# Mutating a minibinder against a DUF2384 protein

The target is a DUF2384 domain-containing protein from Alphaproteobacteria.

Target sequence: MFRAVVRLFALWELTDEQASLLVDLPLRTFRRWKAGDLGRIDRDGKARLSNLMGIHKALRVIFSEPARGYRWIKAPNEAFGGRSALEIMLGGELTDLMRVRRYLDAERGSW

Starting binder: SVIERLEDDLEVAEFFKDEEMVVRVKKIIAVAEKLLASGSEEKEKIVKEASDKLFKIVLADSPNKVEEADKILEILKKNL

Predicted structure:
Amino acid sequence: MFRAVVRLFALWELTDEQASLLVDLPLRTFRRWKAGDLGRIDRDGKARLSNLMGIHKALRVIFSEPARGYRWIKAPNEAFGGRSALEIMLGGELTDLMRVRRYLDAERGSW
Amino acid sequence: SVIERLEDDLEVAEFFKDEEMVVRVKKIIAVAEKLLASGSEEKEKIVKEASDKLFKIVLADSPNKVEEADKILEILKKNL
């Protein structure tokens, strides 16, 4: 799952600094794992990876063109007080990821 | 390794609960392992190209993903 999420971060055009915040790893550790020296993923890390992939799946359901979903994650959003979903997620808490995931799951149900 | 990449694609398909893709990715892995066991550089290149295509298909989760996976599987089987 970690490698798949790193590929997702590349599609979202995130910096390594941003990516490391989303998975709650020190930047040096993230870069080492990205290079193939993958350590053990704990329960919190697995939950973060699951929410990130769930966000991607939800965007793929909502937007027929993938690039629209990638733009959406970075675009200002009234539902987040004018911040982007990415800005919310960069708060660094698992609950920040869950908030974005839950918003998207609700949007899938309304469409 | 290329097999590790294919196993990542399997994990994504399983996470999405996409039973049709899970079946196809498992078959692709089995055929890819046979091709790699031959030691042929040509067959390794074919497996690598198939892996790159499959990654894009699985992550994109497009409506035609199953048809595209079947095309990949057929190409790999043809080269056994």

All structures and binding outcomes here are computed predictions, untested by experiment.

## Ser51 to Val, Leu59 to Asp

Problem: True or false: these mutations in the binder's helix 3 weaken binding.

Solution: True, predicted binding weakens, so the starting design stays. Neither version docks convincingly, leaving no contacts to explain why.

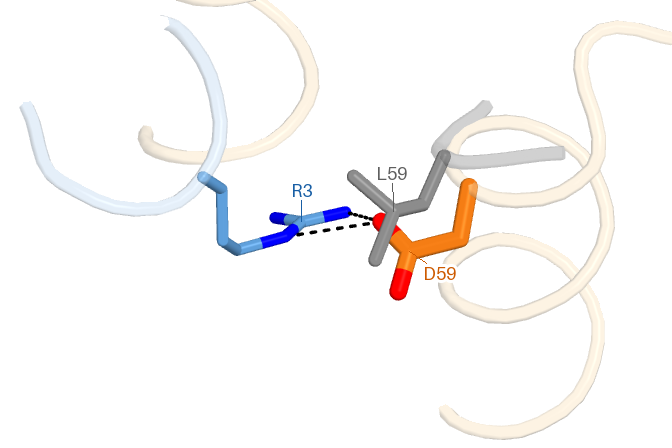
Leu59 to Asp near target Arg3, with the old binder overlaid on the new pose, the old side chain gray, the new orange and the target blue. Only one of the repeated predictions is pictured each time, with dashes for its possible hydrogen bonds; the text goes by what most predictions agree on, which may be fewer bonds.

## Phe15 to Leu, Phe16 to Glu

Problem: How does replacing these two helix 1 rings look for binding?

Solution: Poor; modelled binding deteriorates, and the starting design remains. Again, there is no reliable pose to interpret.

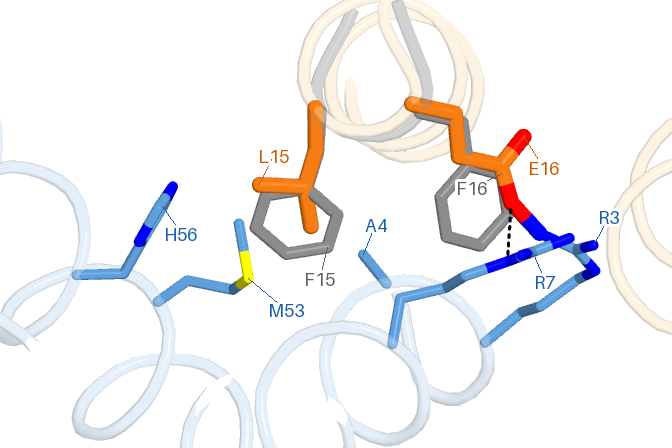
Phe15 to Leu and Phe16 to Glu near target Arg3, Arg7, Met53 and His56, with the old binder overlaid on the new pose.

## Ile3 to Met, Lys56 to Met

Problem: Do these methionines, in helices 1 and 3, loosen the binder's hold?

Solution: No, the predicted hold becomes firmer, making this the best design so far. A credible pose emerges, with Met56 grazing target Leu11 and Met3 making no lasting contact. Methionine may suit that hydrophobic neighbour better than lysine, though neither mutation is tested alone.

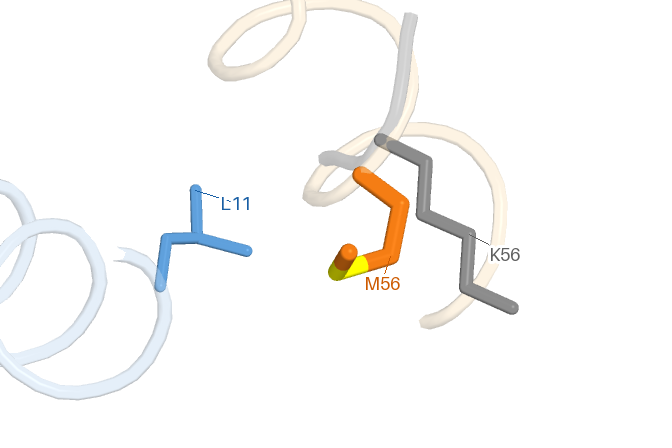
Lys56 to Met beside target Leu11.

## Asp9 to Ala, Ala60 to Ile

Problem: What does this pair do to complex formation?

Solution: It is predicted to be strongly favoured, and both mutations are kept. In helix 3, Ile60 retains alanine's backbone hydrogen bond to target Arg60 and adds packing against target Pro66, plausibly through its greater hydrophobic reach. Binder Glu4, Met56 and Asp61 also settle against the target. Position 9, in helix 1, stays off the interface but could contribute indirectly.

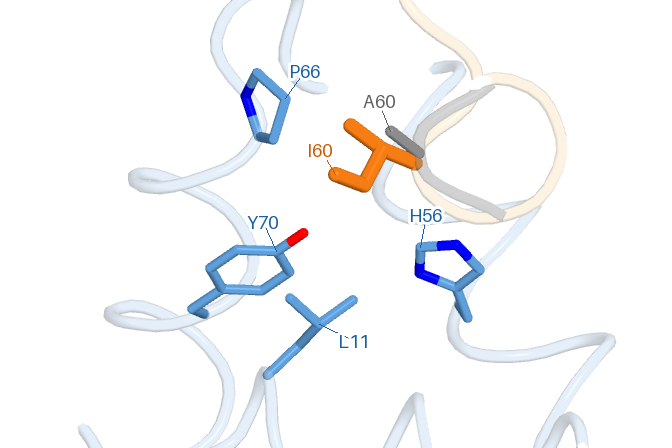
Ala60 to Ile among target Leu11, His56, Pro66 and Tyr70.

## Glu4 to Asp, Asp8 to Tyr

Problem: True or false: these helix 1 mutations make a weaker binder.

Solution: True, it is predicted to be far weaker, and both are dropped. The shorter Asp4 loses contact with target Arg3, while Tyr8 still rests against that arginine but forfeits the salt bridge. The arginine appears to need acidic partners within reach.

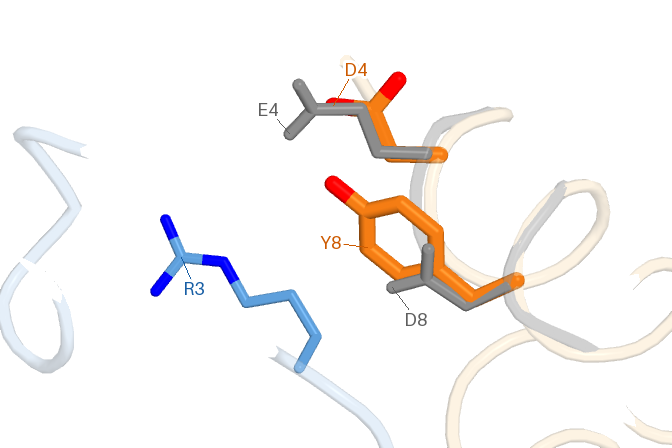
Glu4 to Asp and Asp8 to Tyr beside target Arg3.

## Glu41 to Pro, Val66 to Phe

Problem: How do these changes in helices 3 and 4 look for binding?

Solution: Promising: computed binding improves, and both carry forward. Neither position engages the target before or after, and binder Asp61 loses its packing against target Arg60, so the contacts do not explain the gain.

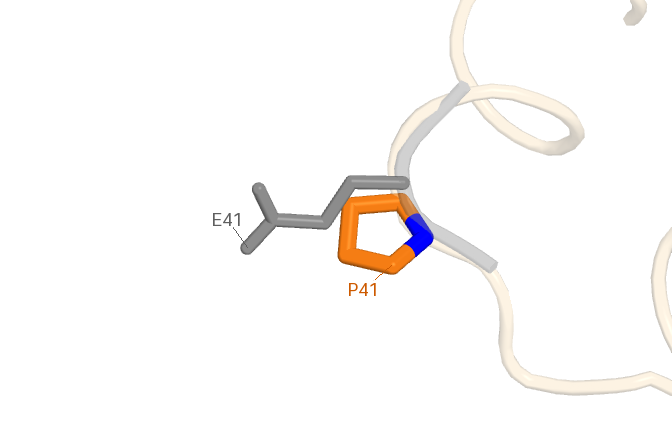
Glu41 to Pro, with no target residue close enough to show.

## Phe15 to Tyr, Phe16 to Tyr, Phe55 to Lys

Problem: Does replacing these phenylalanines reduce the binder's hold?

Solution: Yes, the predicted hold falls sharply, and the candidate is discarded. Previously, Phe15 lay against target Met1, Ser50, Met53 and Gly54; Phe16 against target Met53, His56 and Lys57; and Phe55, in helix 3, against target Ala4 and Arg7. Now no dependable pose remains. Burying new polar groups may be costly, but no single mutation can be blamed.

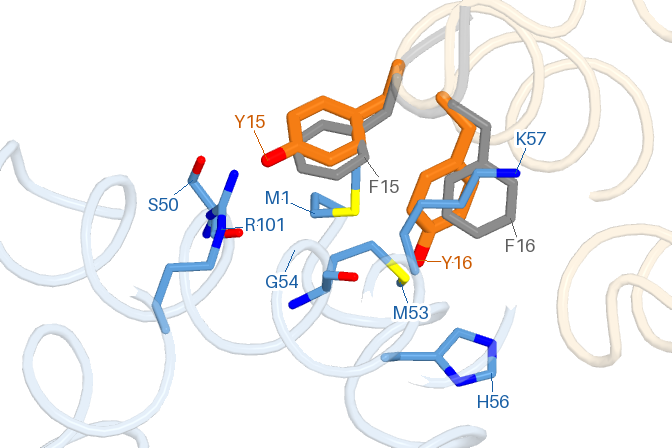
Phe15 to Tyr and Phe16 to Tyr, overlaid on the earlier pose, near target Met1, Met53, His56 and Lys57.

## Ala30 to Glu, Ser62 to Gly

Problem: How does complex formation respond to this pair?

Solution: It is predicted to be essentially unaffected, and neither mutation is kept. Position 30, in helix 2, stays off the interface. Loop residue 62 only brushes target Arg60 and Pro66 either way, so there may be little to lose.

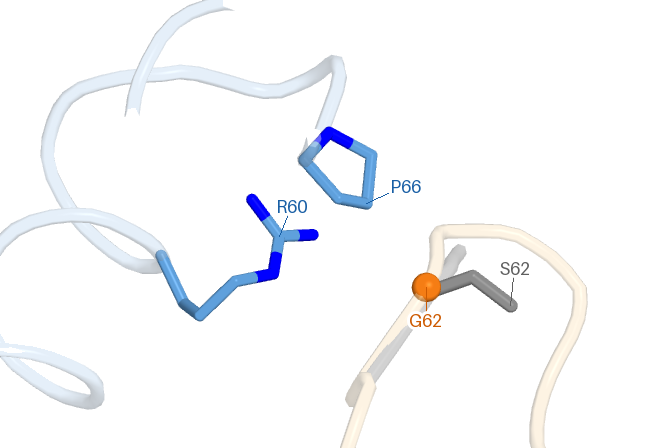
Ser62 to Gly near target Arg60 and Pro66.

## Phe15 to Met, Ser62 to Trp

Problem: True or false: this candidate binds more weakly than the best design so far.

Solution: True, modelled binding is much weaker, so it is set aside. Met15 keeps most of the ring's partners but loses target Gly54, and bulky Trp62 gives up serine's light contacts. Binder Met56 and Leu59 also stop packing against target Leu11, suggesting a wider disturbance of the fit.

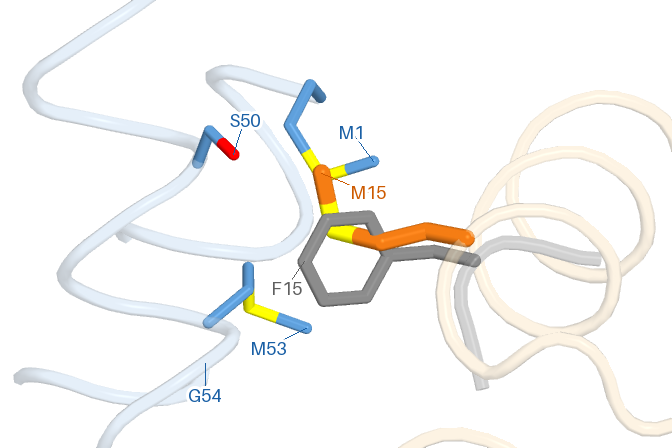
Phe15 to Met among target Met1, Ser50, Met53 and Gly54.

## Ile28 to Phe, Phe55 to Ala

Problem: How does adding a ring to helix 2 and removing one from helix 3 look?

Solution: Unremarkable, with predicted binding about level, and neither is adopted. Position 28 makes no lasting contact either way. Ala55 loses target Ala4 and only skims Arg7, while binder Glu4 loses a salt bridge to target Arg3. New packing, including Leu59 against target Leu8 and Ile60 against target Leu11, may compensate.

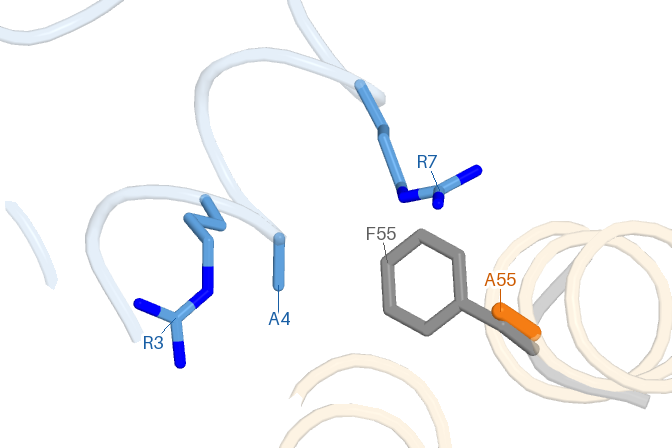
Phe55 to Ala near target Arg3, Ala4 and Arg7.

## Met56 to Trp, Pro63 to Phe

Problem: Do these larger side chains loosen the hold?

Solution: No, the expected hold barely shifts, and the best design so far stands. Trp56 lies against target Arg7 and Leu11 as methionine did, while loop residue 63 loses its faint contact with target Arg60 and Ser64. Binder Asp52 gains a salt bridge to target Arg7, without evident net benefit.

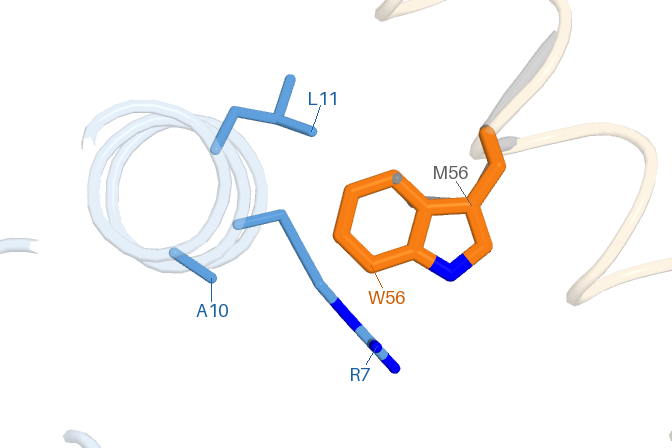
Met56 to Trp near target Arg7, Ala10 and Leu11.

## Met56 to Trp, Pro63 to Asn

Problem: What happens to complex formation when asparagine accompanies the tryptophan?

Solution: It is predicted to stay about the same, so neither carries forward. Both residues keep their predecessors' contacts, and Ile60 gains target Leu11. Extra bulk at position 56 seems tolerated but unnecessary.

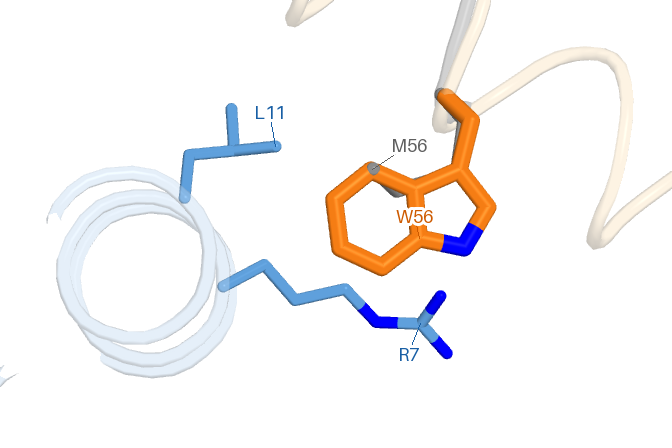
Met56 to Trp beside target Arg7 and Leu11.

## Arg5 to Tyr, Val22 to Ile, Phe55 to Ala

Problem: True or false: these mutations, in helices 1, 2 and 3 respectively, weaken binding.

Solution: False, predicted binding strengthens, and all three are kept. Unlike the old arginine, Tyr5 lightly touches target Arg3 and Arg7, while position 22 remains off the interface. Ala55 loses target Ala4 but rests against target Arg7, which forms a salt bridge with binder Asp52. Leu59 and Ile60 gain target Leu8 and Leu11, respectively.

Those last gains also appeared in neutral candidates. Removing a positive charge near the target's arginines may therefore matter, though no candidate isolates it.

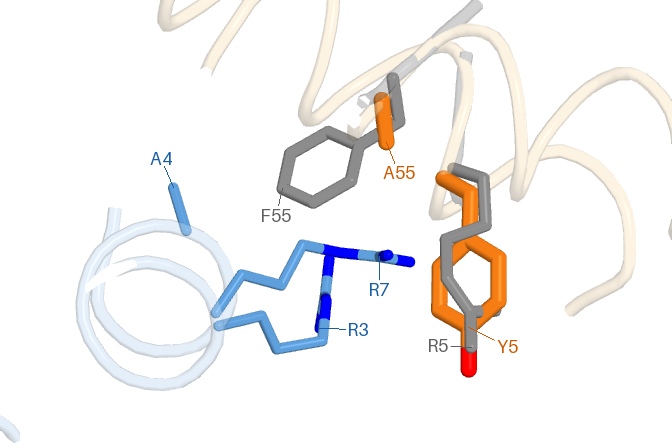
Arg5 to Tyr and Phe55 to Ala near target Arg3, Ala4 and Arg7.

## Asp8 to Asn, Glu11 to Ser

Problem: How does neutralising these helix 1 acids look for binding?

Solution: Very poor; computed binding drops steeply, and both acids stay. Asn8 trades the salt bridge and packing with target Arg3 for glancing contacts. Short Ser11 loses glutamate's packing against target Met1 and the hydrogen bond to its backbone. Both charge and reach may matter here.

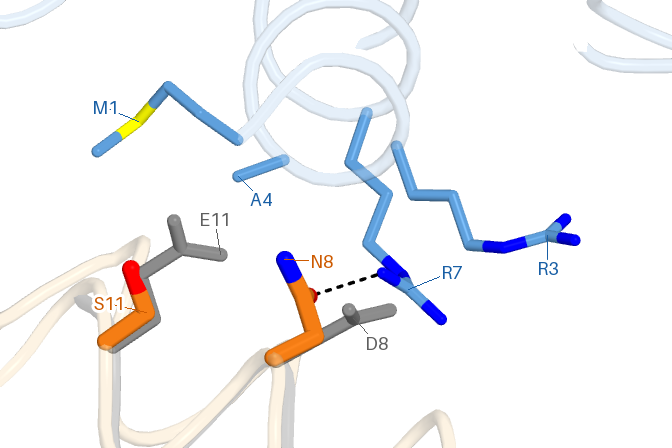
Asp8 to Asn and Glu11 to Ser near target Met1, Arg3, Ala4 and Arg7.

## Tyr5 to Phe, Asp52 to Asn

Problem: Does removing this hydroxyl and this charge reduce the hold?

Solution: No, the modelled hold is much the same, and the best design so far remains. Phe5 still grazes target Arg7, though no longer Arg3. In helix 3, Asn52 swaps the salt bridge to target Arg7 for a hydrogen bond, apparently an adequate substitute.

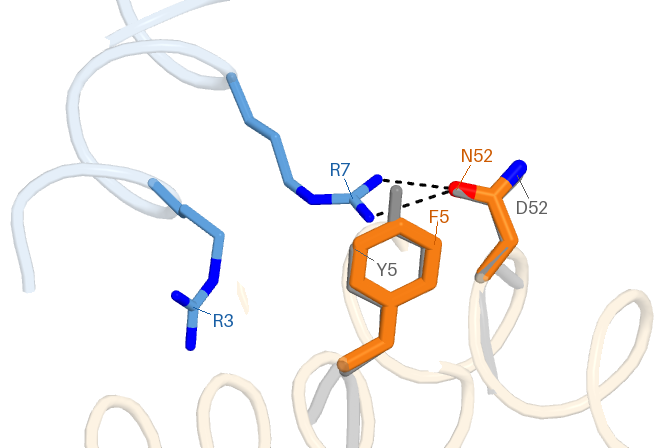
Tyr5 to Phe and Asp52 to Asn near target Arg3 and Arg7.

## Phe16 to Trp, Ser62 to Asp

Problem: What do these mutations mean for complex formation?

Solution: It is predicted to be strongly disfavoured, and both are rejected. Trp16 keeps target Lys57 but exchanges Met53 for His56 and Arg60. Neighbouring binder Phe15 shifts from target Met1, Ser50 and Gly54 toward Lys57, perhaps displaced by the larger ring. Asp62 also loses serine's contact with target Pro66, so either mutation could be responsible.

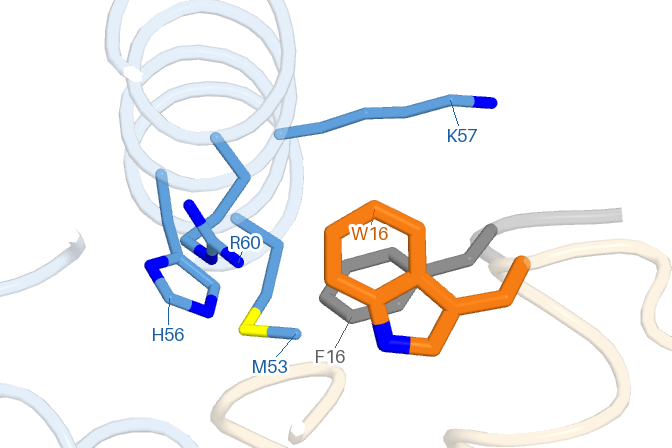
Phe16 to Trp among target Met53, His56, Lys57 and Arg60.

## What this target wants from a binder

The best design overall is predicted to bind far better than the start. It carries Ile3 to Met, Arg5 to Tyr, Asp9 to Ala, Val22 to Ile, Glu41 to Pro, Phe55 to Ala, Lys56 to Met, Ala60 to Ile and Val66 to Phe.

Final binder: SVMEYLEDALEVAEFFKDEEMIVRVKKIIAVAEKLLASGSPEKEKIVKEASDKLAMIVLIDSPNKFEEADKILEILKKNL

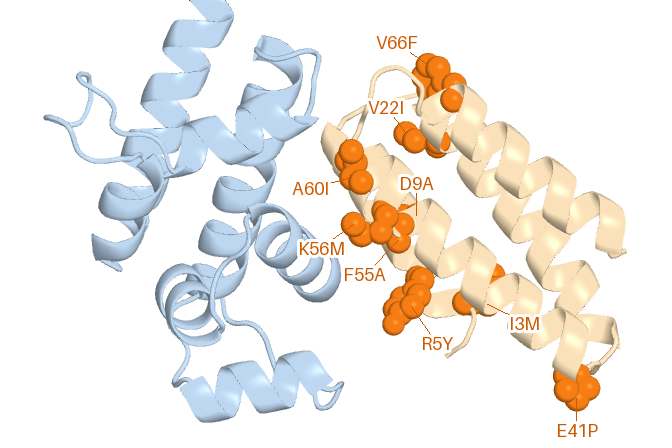
The final complex, with the target pale blue, the binder pale orange and mutated side chains as orange spheres.

On helix 1, the predictions favour acids and phenylalanines: Glu4 and Asp8 facing target Arg3, Glu11 reaching target Met1, and Phe15 and Phe16 covering the patch around target Met53.

On helix 3, they favour hydrophobic Met56, Leu59 and Ile60 around target Leu11. The backbones of Leu59 and Ile60 hydrogen-bond to target His56 and Arg60, and loop residue Asp61 pairs with target Lys57. Beside target Arg7, binder position 52 accepts Asp or Asn, and position 55 can be small.

The predictions argue against stripping helix 1 of its interface acids, replacing Phe15 or Phe16, or putting bulk or negative charge at position 62, although each warning comes from mutations made in combination.